# Fitting a minibinder to a DUF2442 protein

A methionine, with its long, flexible, sulfur-bearing side chain, sits at the end of a helix in a DUF2442 domain-containing protein from Lysobacter. That helix and the neighbouring strands form the site for our 93-residue minibinder. Every structure here is computed, as is every verdict on whether binding rises, falls or holds; nothing is measured.

Target: MRLGGIMEIKVFATEGGALVLLPFDTDVSDQLLEIGALQRIGEGSVPDASLSPELIAVLSTGSPAMAQPPDVEPVLRAVAMHAAV

Starting binder: MRRRRSSLSRRRRRVVSGEELKKIYEEYKDEIEEILEEEEFSGEEFRTAILGVLIGIYEEAAEKGISPSDVKSSLRNLINVLKLYIELRKKKQ

Predicted complex (target, then binder):
Amino acid sequence: MRLGGIMEIKVFATEGGALVLLPFDTDVSDQLLEIGALQRIGEGSVPDASLSPELIAVLSTGSPAMAQPPDVEPVLRAVAMHAAV
Amino acid sequence: MRRRRSSLSRRRRRVVSGEELKKIYEEYKDEIEEILEEEEFSGEEFRTAILGVLIGIYEEAAEKGISPSDVKSSLRNLINVLKLYIELRKKKQ
């Protein structure tokens, strides 16, 4: 079942350099702040097809999700290309 | 942020030329590679991802006709993310 959707996300980095994603319209919870120093690095629009199915499944429930190694490039690309300036 | 432009240039934005794009790419590529080399990242996946994003921005600009301003903004954002990531790792040492 193919869907060419776009996922709007917020992106954070942990102290260890892992990327944590949140759906754009989801507030950062106290839970995320309590598990470690998270630094917001940006936001962006990423094609669903460019992310792992597991990541999409978690984000679709509105939950924060850890980017897997193959997700890092498309996520960082989306943040870099965001037209915020 | 400027508002004097009518902003109705919906389809008339200036597209970066191939020559212009190459100059922008090389300038920012040199800066990114210098940062990555100086910090000696053990995170091979992260380094590969950063370089992949750089190439992806270049390819998308060439394919979709992104303006020179947007290309520069994207590359500056990439550099800012990289610098922030480095600062977070320094705090972890």

Binder helix 3 lies along the target helix, while helix 4 runs from the methionine, target M81, across to the strands. Each round makes replacements in the parent sequence, the best design up to that point.

## 1. D70Q/L88A

Problem: Binder D70 has no steady partner, and L88 rests on target A13 and Q39. What is the expected affinity change for D70Q/L88A?

Solution: An increase, and both replacements are kept. Q70 also lacks a partner, and A88 retains only target Q39, but binder I50 and V81 now reach target L76 and V79 respectively. Less bulk may let the helices settle, though neither replacement is tested alone.

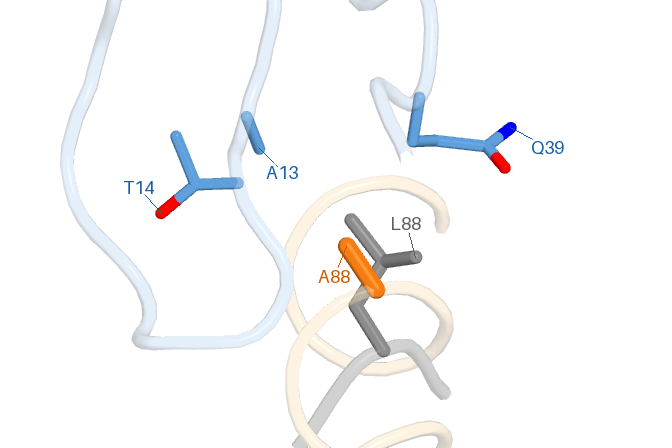
Binder L88A near target A13, T14 and Q39, with the old side chain gray, the new one orange and the target's residues blue. Throughout, dashed lines are the polar contacts of just the one model drawn; the text counts only contacts that most of the models share.

## 2. V53A

Problem: Binder V53 lies against target E73, L76 and R77. In the model, does V53A tighten or loosen the complex?

Solution: It tightens the modelled complex, so V53A is carried forward. Alanine keeps target L76 and R77, while binder F46 shifts from target L76 to V72 and some other contacts lapse. A methyl group probably fits between the helices more comfortably than branched valine.

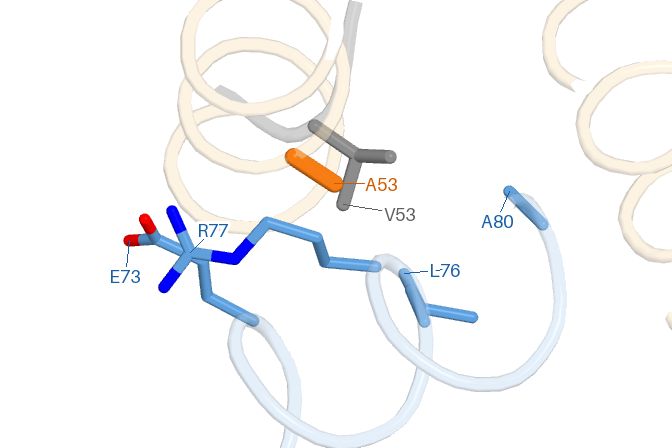
Binder V53A beside target E73, L76, R77 and A80.

## 3. G56S/N77S/L84M

Problem: Binder G56 grazes target R77, and L84 leans on target I41. Binder N77 touches target A80 and hydrogen-bonds to the backbone there and at H82. Does G56S/N77S/L84M cost us any predicted binding?

Solution: Yes, a great deal, and the parent sequence stays. The binder docks differently: S56 bonds to the backbone of target I41, S77 meets target A13 and Q39, and M84 meets target G17. Losing the asparagine's bonds may unmoor the helix, but all three replacements are suspects.

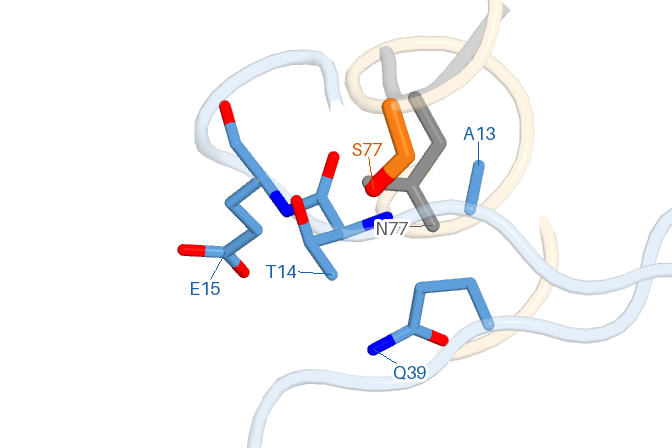
Binder N77S with target A13, T14, E15 and Q39, the parent superimposed on the variant's pose.

## 4. A49V/A53G/K92E

Problem: Binder A49 touches target V72 and E73, A53 touches target L76 and R77, and K92 touches target E15. Is A49V/A53G/K92E bad news for predicted binding?

Solution: Yes, it suffers badly, and we discard the variant. The model cannot place it reliably. Valine may crowd the target helix, glycine may weaken the binder's helix, and glutamate may repel target E15.

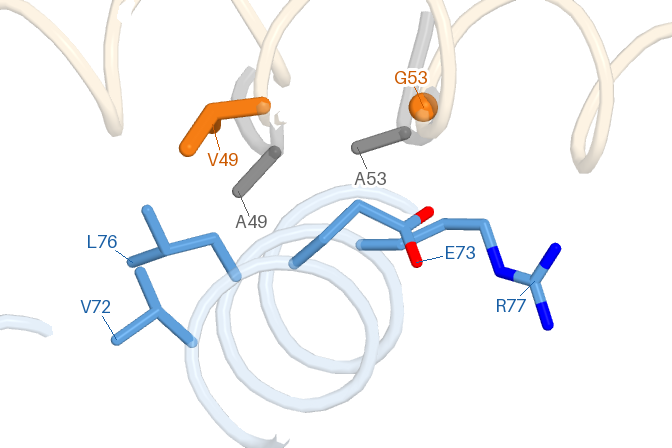
Binder A49V and A53G with target V72, E73, L76 and R77.

## 5. S74D/K91R

Problem: Binder S74 sits against target M81, and K91 brushes target Q39. Were the binder to carry S74D/K91R, how would it fare against the parent sequence?

Solution: Likely far worse, so the parent stands. No dependable pose emerges. K91R preserves charge, whereas aspartate brings a new one beside a greasy methionine, making it the likelier culprit.

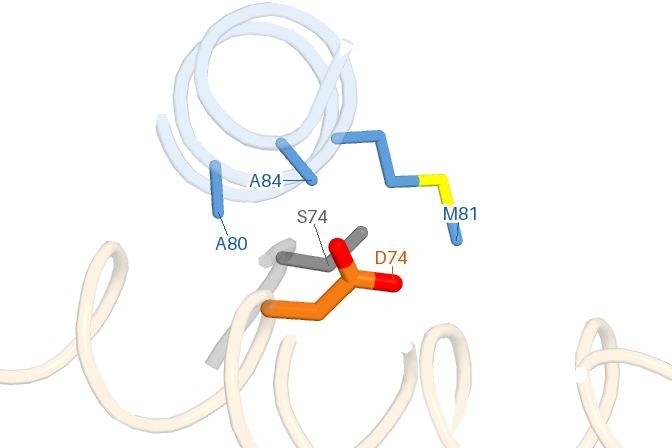
Binder S74D near target A80, M81 and A84.

## 6. S74Y/N77A/K92R

Problem: Binder S74 contacts target M81, N77 bonds to the target backbone, and K92 contacts target E15. What affinity change do we expect for S74Y/N77A/K92R?

Solution: A large decrease, and nothing is kept. The binder's placement becomes uncertain. Tyrosine may be too big for its spot, and alanine cannot make the asparagine's hydrogen bonds; either could account for the loss.

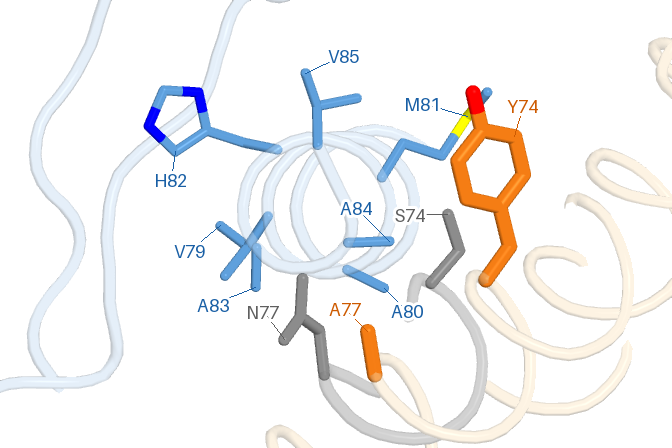
Binder N77A and S74Y along target residues V79 to V85.

## 7. E87K

Problem: Binder E87 only skims target Q39. Does E87K tighten or loosen the computed complex?

Solution: Neither; predicted binding is about the same, and we keep the parent. Lysine skims the same glutamine. Binder A88 gains target A13, while N77 loses its bond to target H82. Position 87 seems too peripheral for its charge to matter.

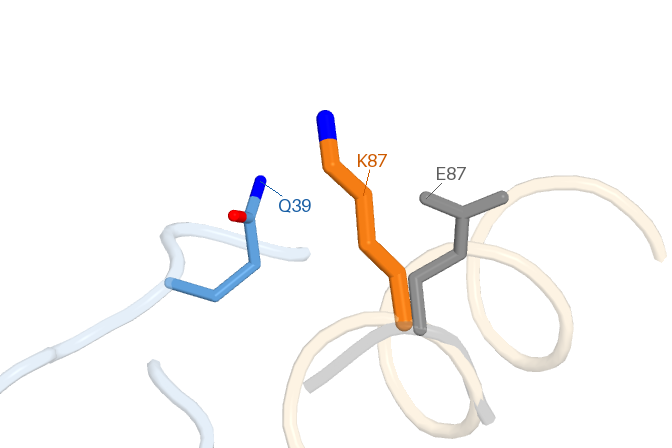
Binder E87K next to target Q39.

## 8. A49G/E60K/R89V

Problem: Binder A49 meets target V72 and E73, E60 meets target M81, and R89 meets target G17. Does A49G/E60K/R89V cost us anything in modelled binding?

Solution: Yes, much of it, so we move on without these replacements. The model finds no convincing arrangement. Glycine removes a contacting methyl, valine shortens the reach toward target G17, and lysine may repel target R77, the salt-bridge partner of E60 in the starting design.

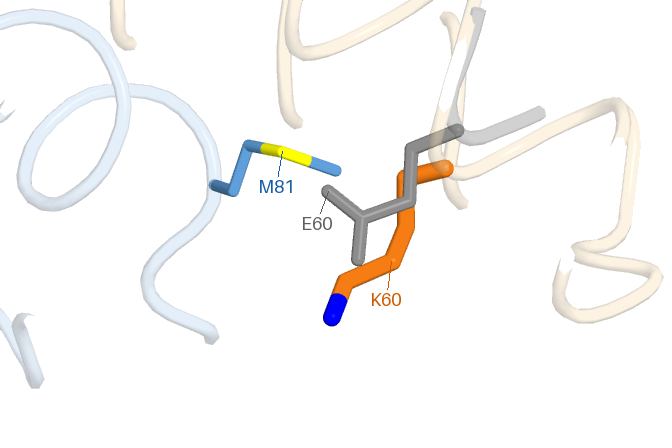
Binder E60K near target M81, with the variant overlaid on the parent's pose.

## 9. L84A

Problem: Binder L84 rests on target I41, in a strand. Is L84A bad news for predicted binding?

Solution: Yes, very bad, and leucine stays. Alanine still touches target I41, so the loss is not a matter of a vanished partner. Presumably a methyl covers too little of this hydrophobic patch. With only one replacement, we can assign the effect to this position.

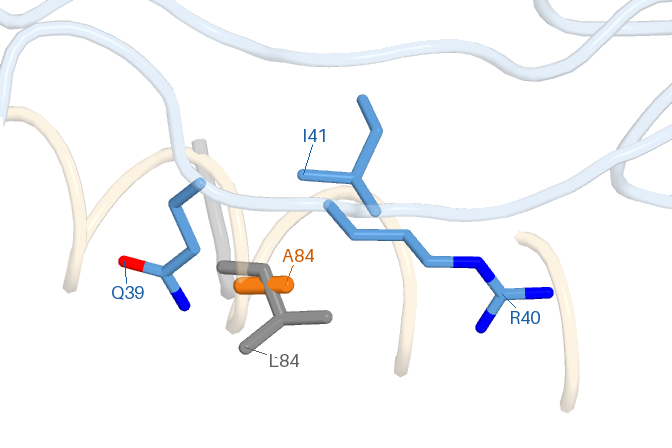
Binder L84A against target Q39, R40 and I41.

## 10. E26R/S73K/S74A

Problem: Binder E26 has no lasting target contact, S73 grazes target A80, and S74 touches target M81. How would a binder carrying E26R/S73K/S74A compare with the parent sequence?

Solution: Likely better, and it becomes the parent. R26 remains unpartnered, K73 reaches target A84, and A74 keeps target M81, which binder E60 releases. Binder F46, I50 and L78 all gain target L76. Small, nonpolar, helix-favoring alanine plausibly suits the methionine, though the credit belongs to the trio.

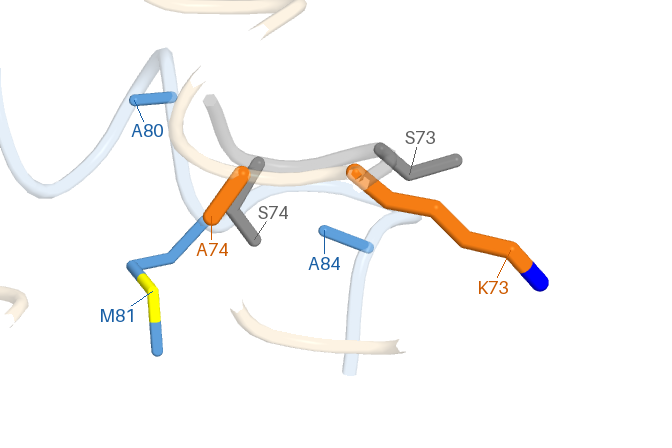
Binder S74A and S73K beside target A80, M81 and A84.

## 11. F46Y/A53N

Problem: Binder F46 covers target V72 and L76, and A53 touches target R77. What is the expected affinity change for F46Y/A53N?

Solution: A steep decrease, leaving the parent in place. No trustworthy complex is predicted. Both replacements bring polar groups to a largely nonpolar seam, and asparagine adds bulk where trimming helped in round 2.

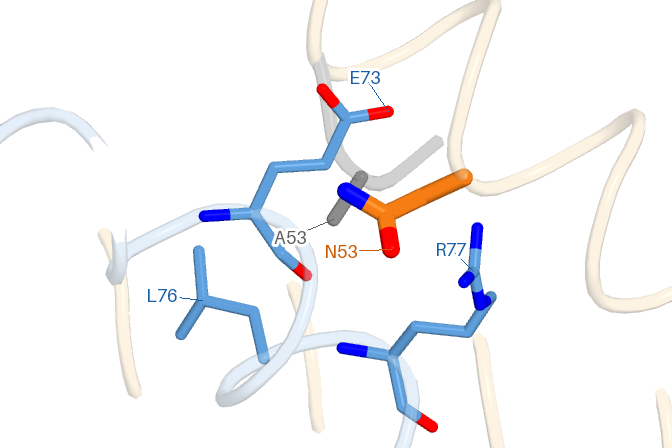
Binder A53N facing target E73, L76 and R77.

## 12. V81A/K91R/K92G

Problem: Binder V81 contacts target I41, K91 now hydrogen-bonds to target Q39, and K92 brushes target E15. In the model, does V81A/K91R/K92G tighten or loosen the complex?

Solution: It tightens the modelled complex, and all three are adopted. A81 keeps target I41, R91 lies against target E15, and G92 only grazes that glutamate. Binder I66 also gains target V85. Arginine may suit its acidic neighbour, and alanine may allow a closer approach, but their effects are not separated.

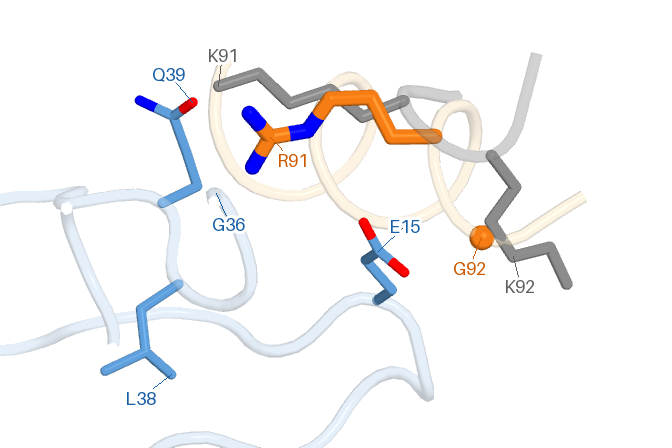
Binder K91R and K92G with target E15, G36, L38 and Q39.

## 13. F46I

Problem: The ring of binder F46 lies over target V72 and L76. Does F46I cost us any predicted binding?

Solution: No real cost, but no gain either, so phenylalanine remains. Isoleucine makes only glancing contact with both residues, and binder Y85 loses target A13. The ring appears dispensable.

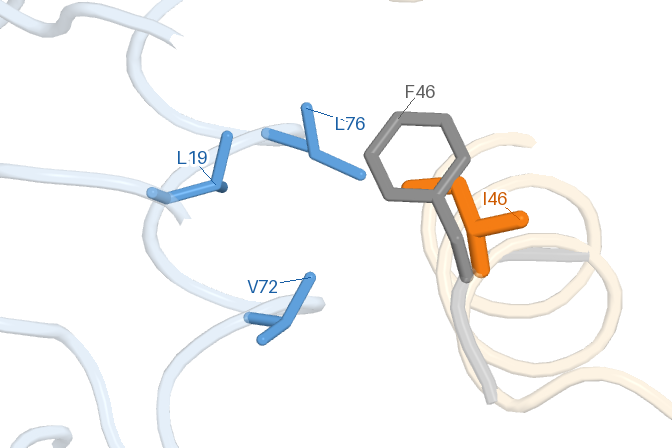
Binder F46I near target L19, V72 and L76.

## 14. F46M

Problem: Again we start from binder F46 on target V72 and L76. Is F46M bad news in the model?

Solution: No, it is neutral news for predicted binding, and the parent is retained. Methionine keeps target V72 and trades L76 for L19, while binder A53 also loses target L76. A flexible hydrophobic chain can apparently find comparable packing nearby.

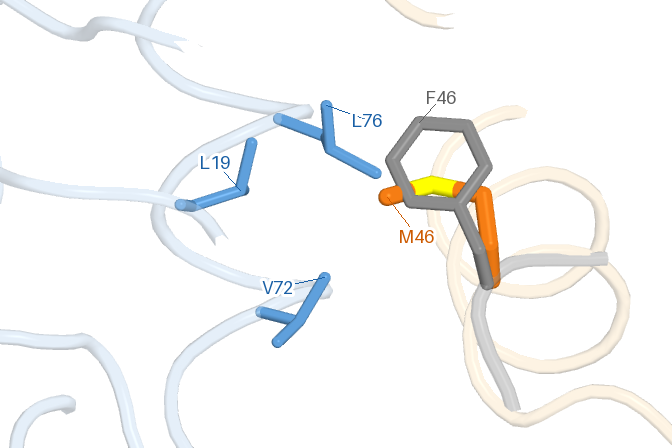
Binder F46M among target L19, V72 and L76.

## 15. F46L/N77H/R91N

Problem: Binder F46 contacts target V72 and L76, N77 bonds to the backbone of target A80 and H82, and R91 contacts target E15. How would F46L/N77H/R91N fare against the parent sequence?

Solution: Likely far worse, and it is dropped. L46 has no stable partner, H77 touches target A83 without the backbone bonds, and N91 hardly reaches target E15. Binder I50 and A53 lose target L76, and G56 loses its backbone hydrogen bond to target R77. Since position 46 tolerates other hydrophobic residues, suspicion falls mainly on N77H, without proof.

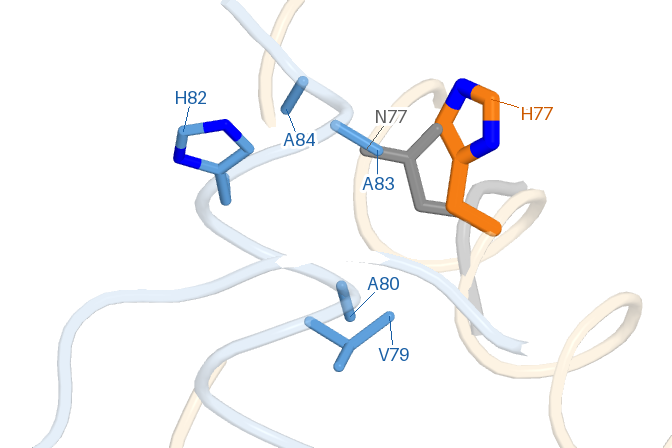
Binder N77H with target V79, A80, H82, A83 and A84.

## 16. I50V

Problem: Binder I50 presses against target L76. What affinity change do we expect from I50V?

Solution: None to speak of, so isoleucine stays. Valine scarcely reaches target L76, and binder L78 loses it, while R89 gains target G16. The missing carbon seems to contribute little.

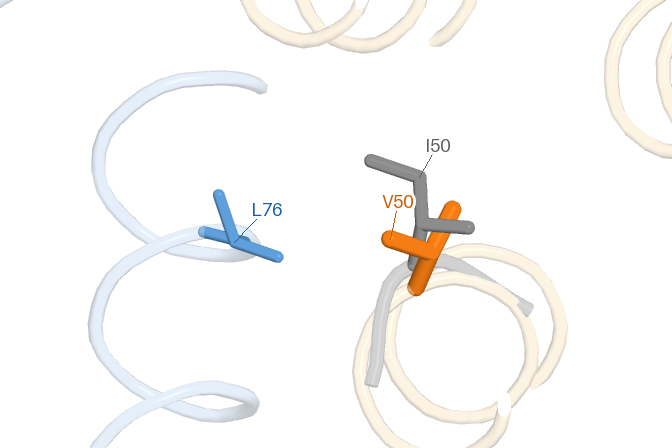
Binder I50V beside target L76.

## 17. A74I

Problem: Binder A74 nestles against target M81. Does A74I tighten or loosen the computed complex?

Solution: It loosens the predicted complex, and we keep alanine. Isoleucine touches target A80 as well as M81, but binder E45 loses target P69, A53 loses target L76, and G56 loses its bond to target R77. The extra bulk probably levers helix 3 away, so a local gain costs contacts farther off.

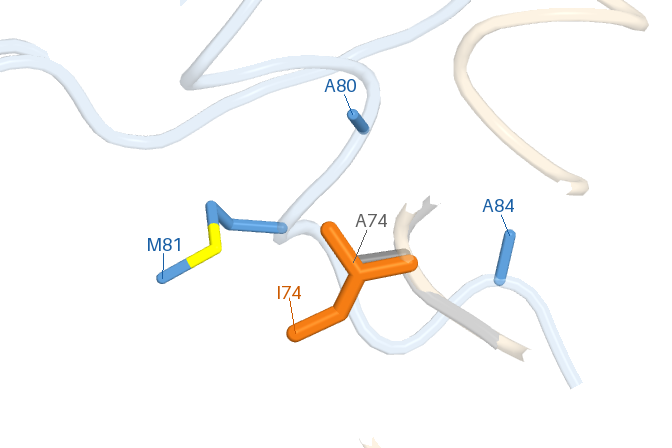
Binder A74I against target A80, M81 and A84.

## 18. F46Y/L84F

Problem: Binder F46 sits on target V72 and L76, and L84 on target Q39 and I41. Does F46Y/L84F cost us anything in predicted binding?

Solution: Yes, some is lost, and the parent stands. Y46 contacts target L19 and V72 and hydrogen-bonds to the backbone of target G17, but leaves L76. F84 keeps the leucine's partners, while binder Q70 loses target V85. The new bond evidently does not rescue the pair, and the contacts do not reveal which replacement hurts.

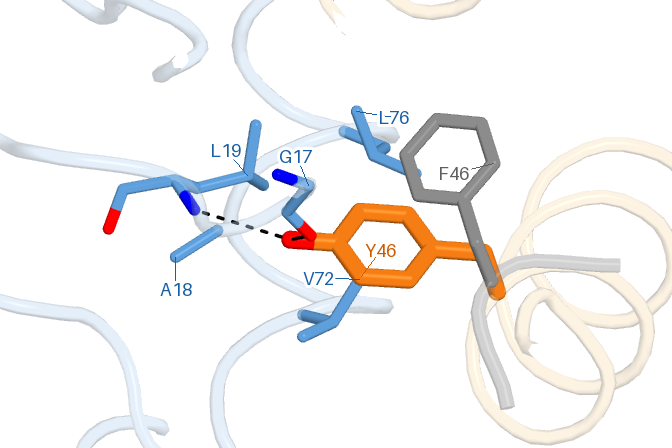
Binder F46Y with target G17, A18, L19, V72 and L76.

## What this target wants

The best design comes from round 12 and carries E26R/V53A/D70Q/S73K/S74A/V81A/L88A/K91R/K92G. Its interface is modelled with confidence, and its predicted binding is far better than the starting binder's.

Final binder: MRRRRSSLSRRRRRVVSGEELKKIYREYKDEIEEILEEEEFSGEEFRTAILGALIGIYEEAAEKGISPSQVKKALRNLINALKLYIEARKRGQ

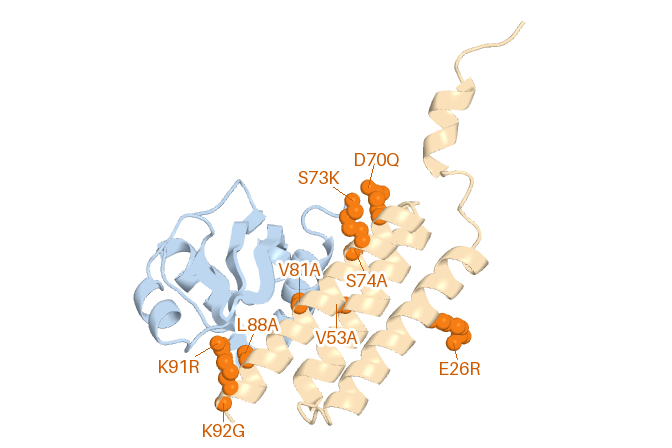
The whole final complex, with the target pale blue, the binder pale orange and side chains that differ from the start as orange spheres.

The predictions favor small side chains where the binder meets the target helix: alanine at binder 53 against target L76 and R77, and at 74 against target M81. Alanine at 49 also looks worth keeping, and alanines at 81 and 88, facing the strands, arrive in improved combinations.

Hydrophobic bulk is favored at binder 84, where leucine covers target I41. Positions 46 and 50, around target V72 and L76, are more forgiving: phenylalanine, isoleucine or methionine serves at 46, and isoleucine or valine at 50.

Among polar contacts, the predictions favor keeping binder N77 bonded to the backbone of target A80 and H82. Every variant lacking it fares far worse, though each carries other replacements too. The final model also bonds binder Y85 to the backbone of target G17, pairs binder G56 and E60 with target R77, and sets binder R91 beside target E15.

The clearest things to avoid are shrinking binder 84 to alanine and enlarging 74 to isoleucine. On weaker evidence from combined replacements, the predictions also disfavor aspartate or tyrosine at 74, asparagine at 53, valine at 49, and glycine at 49 or 53.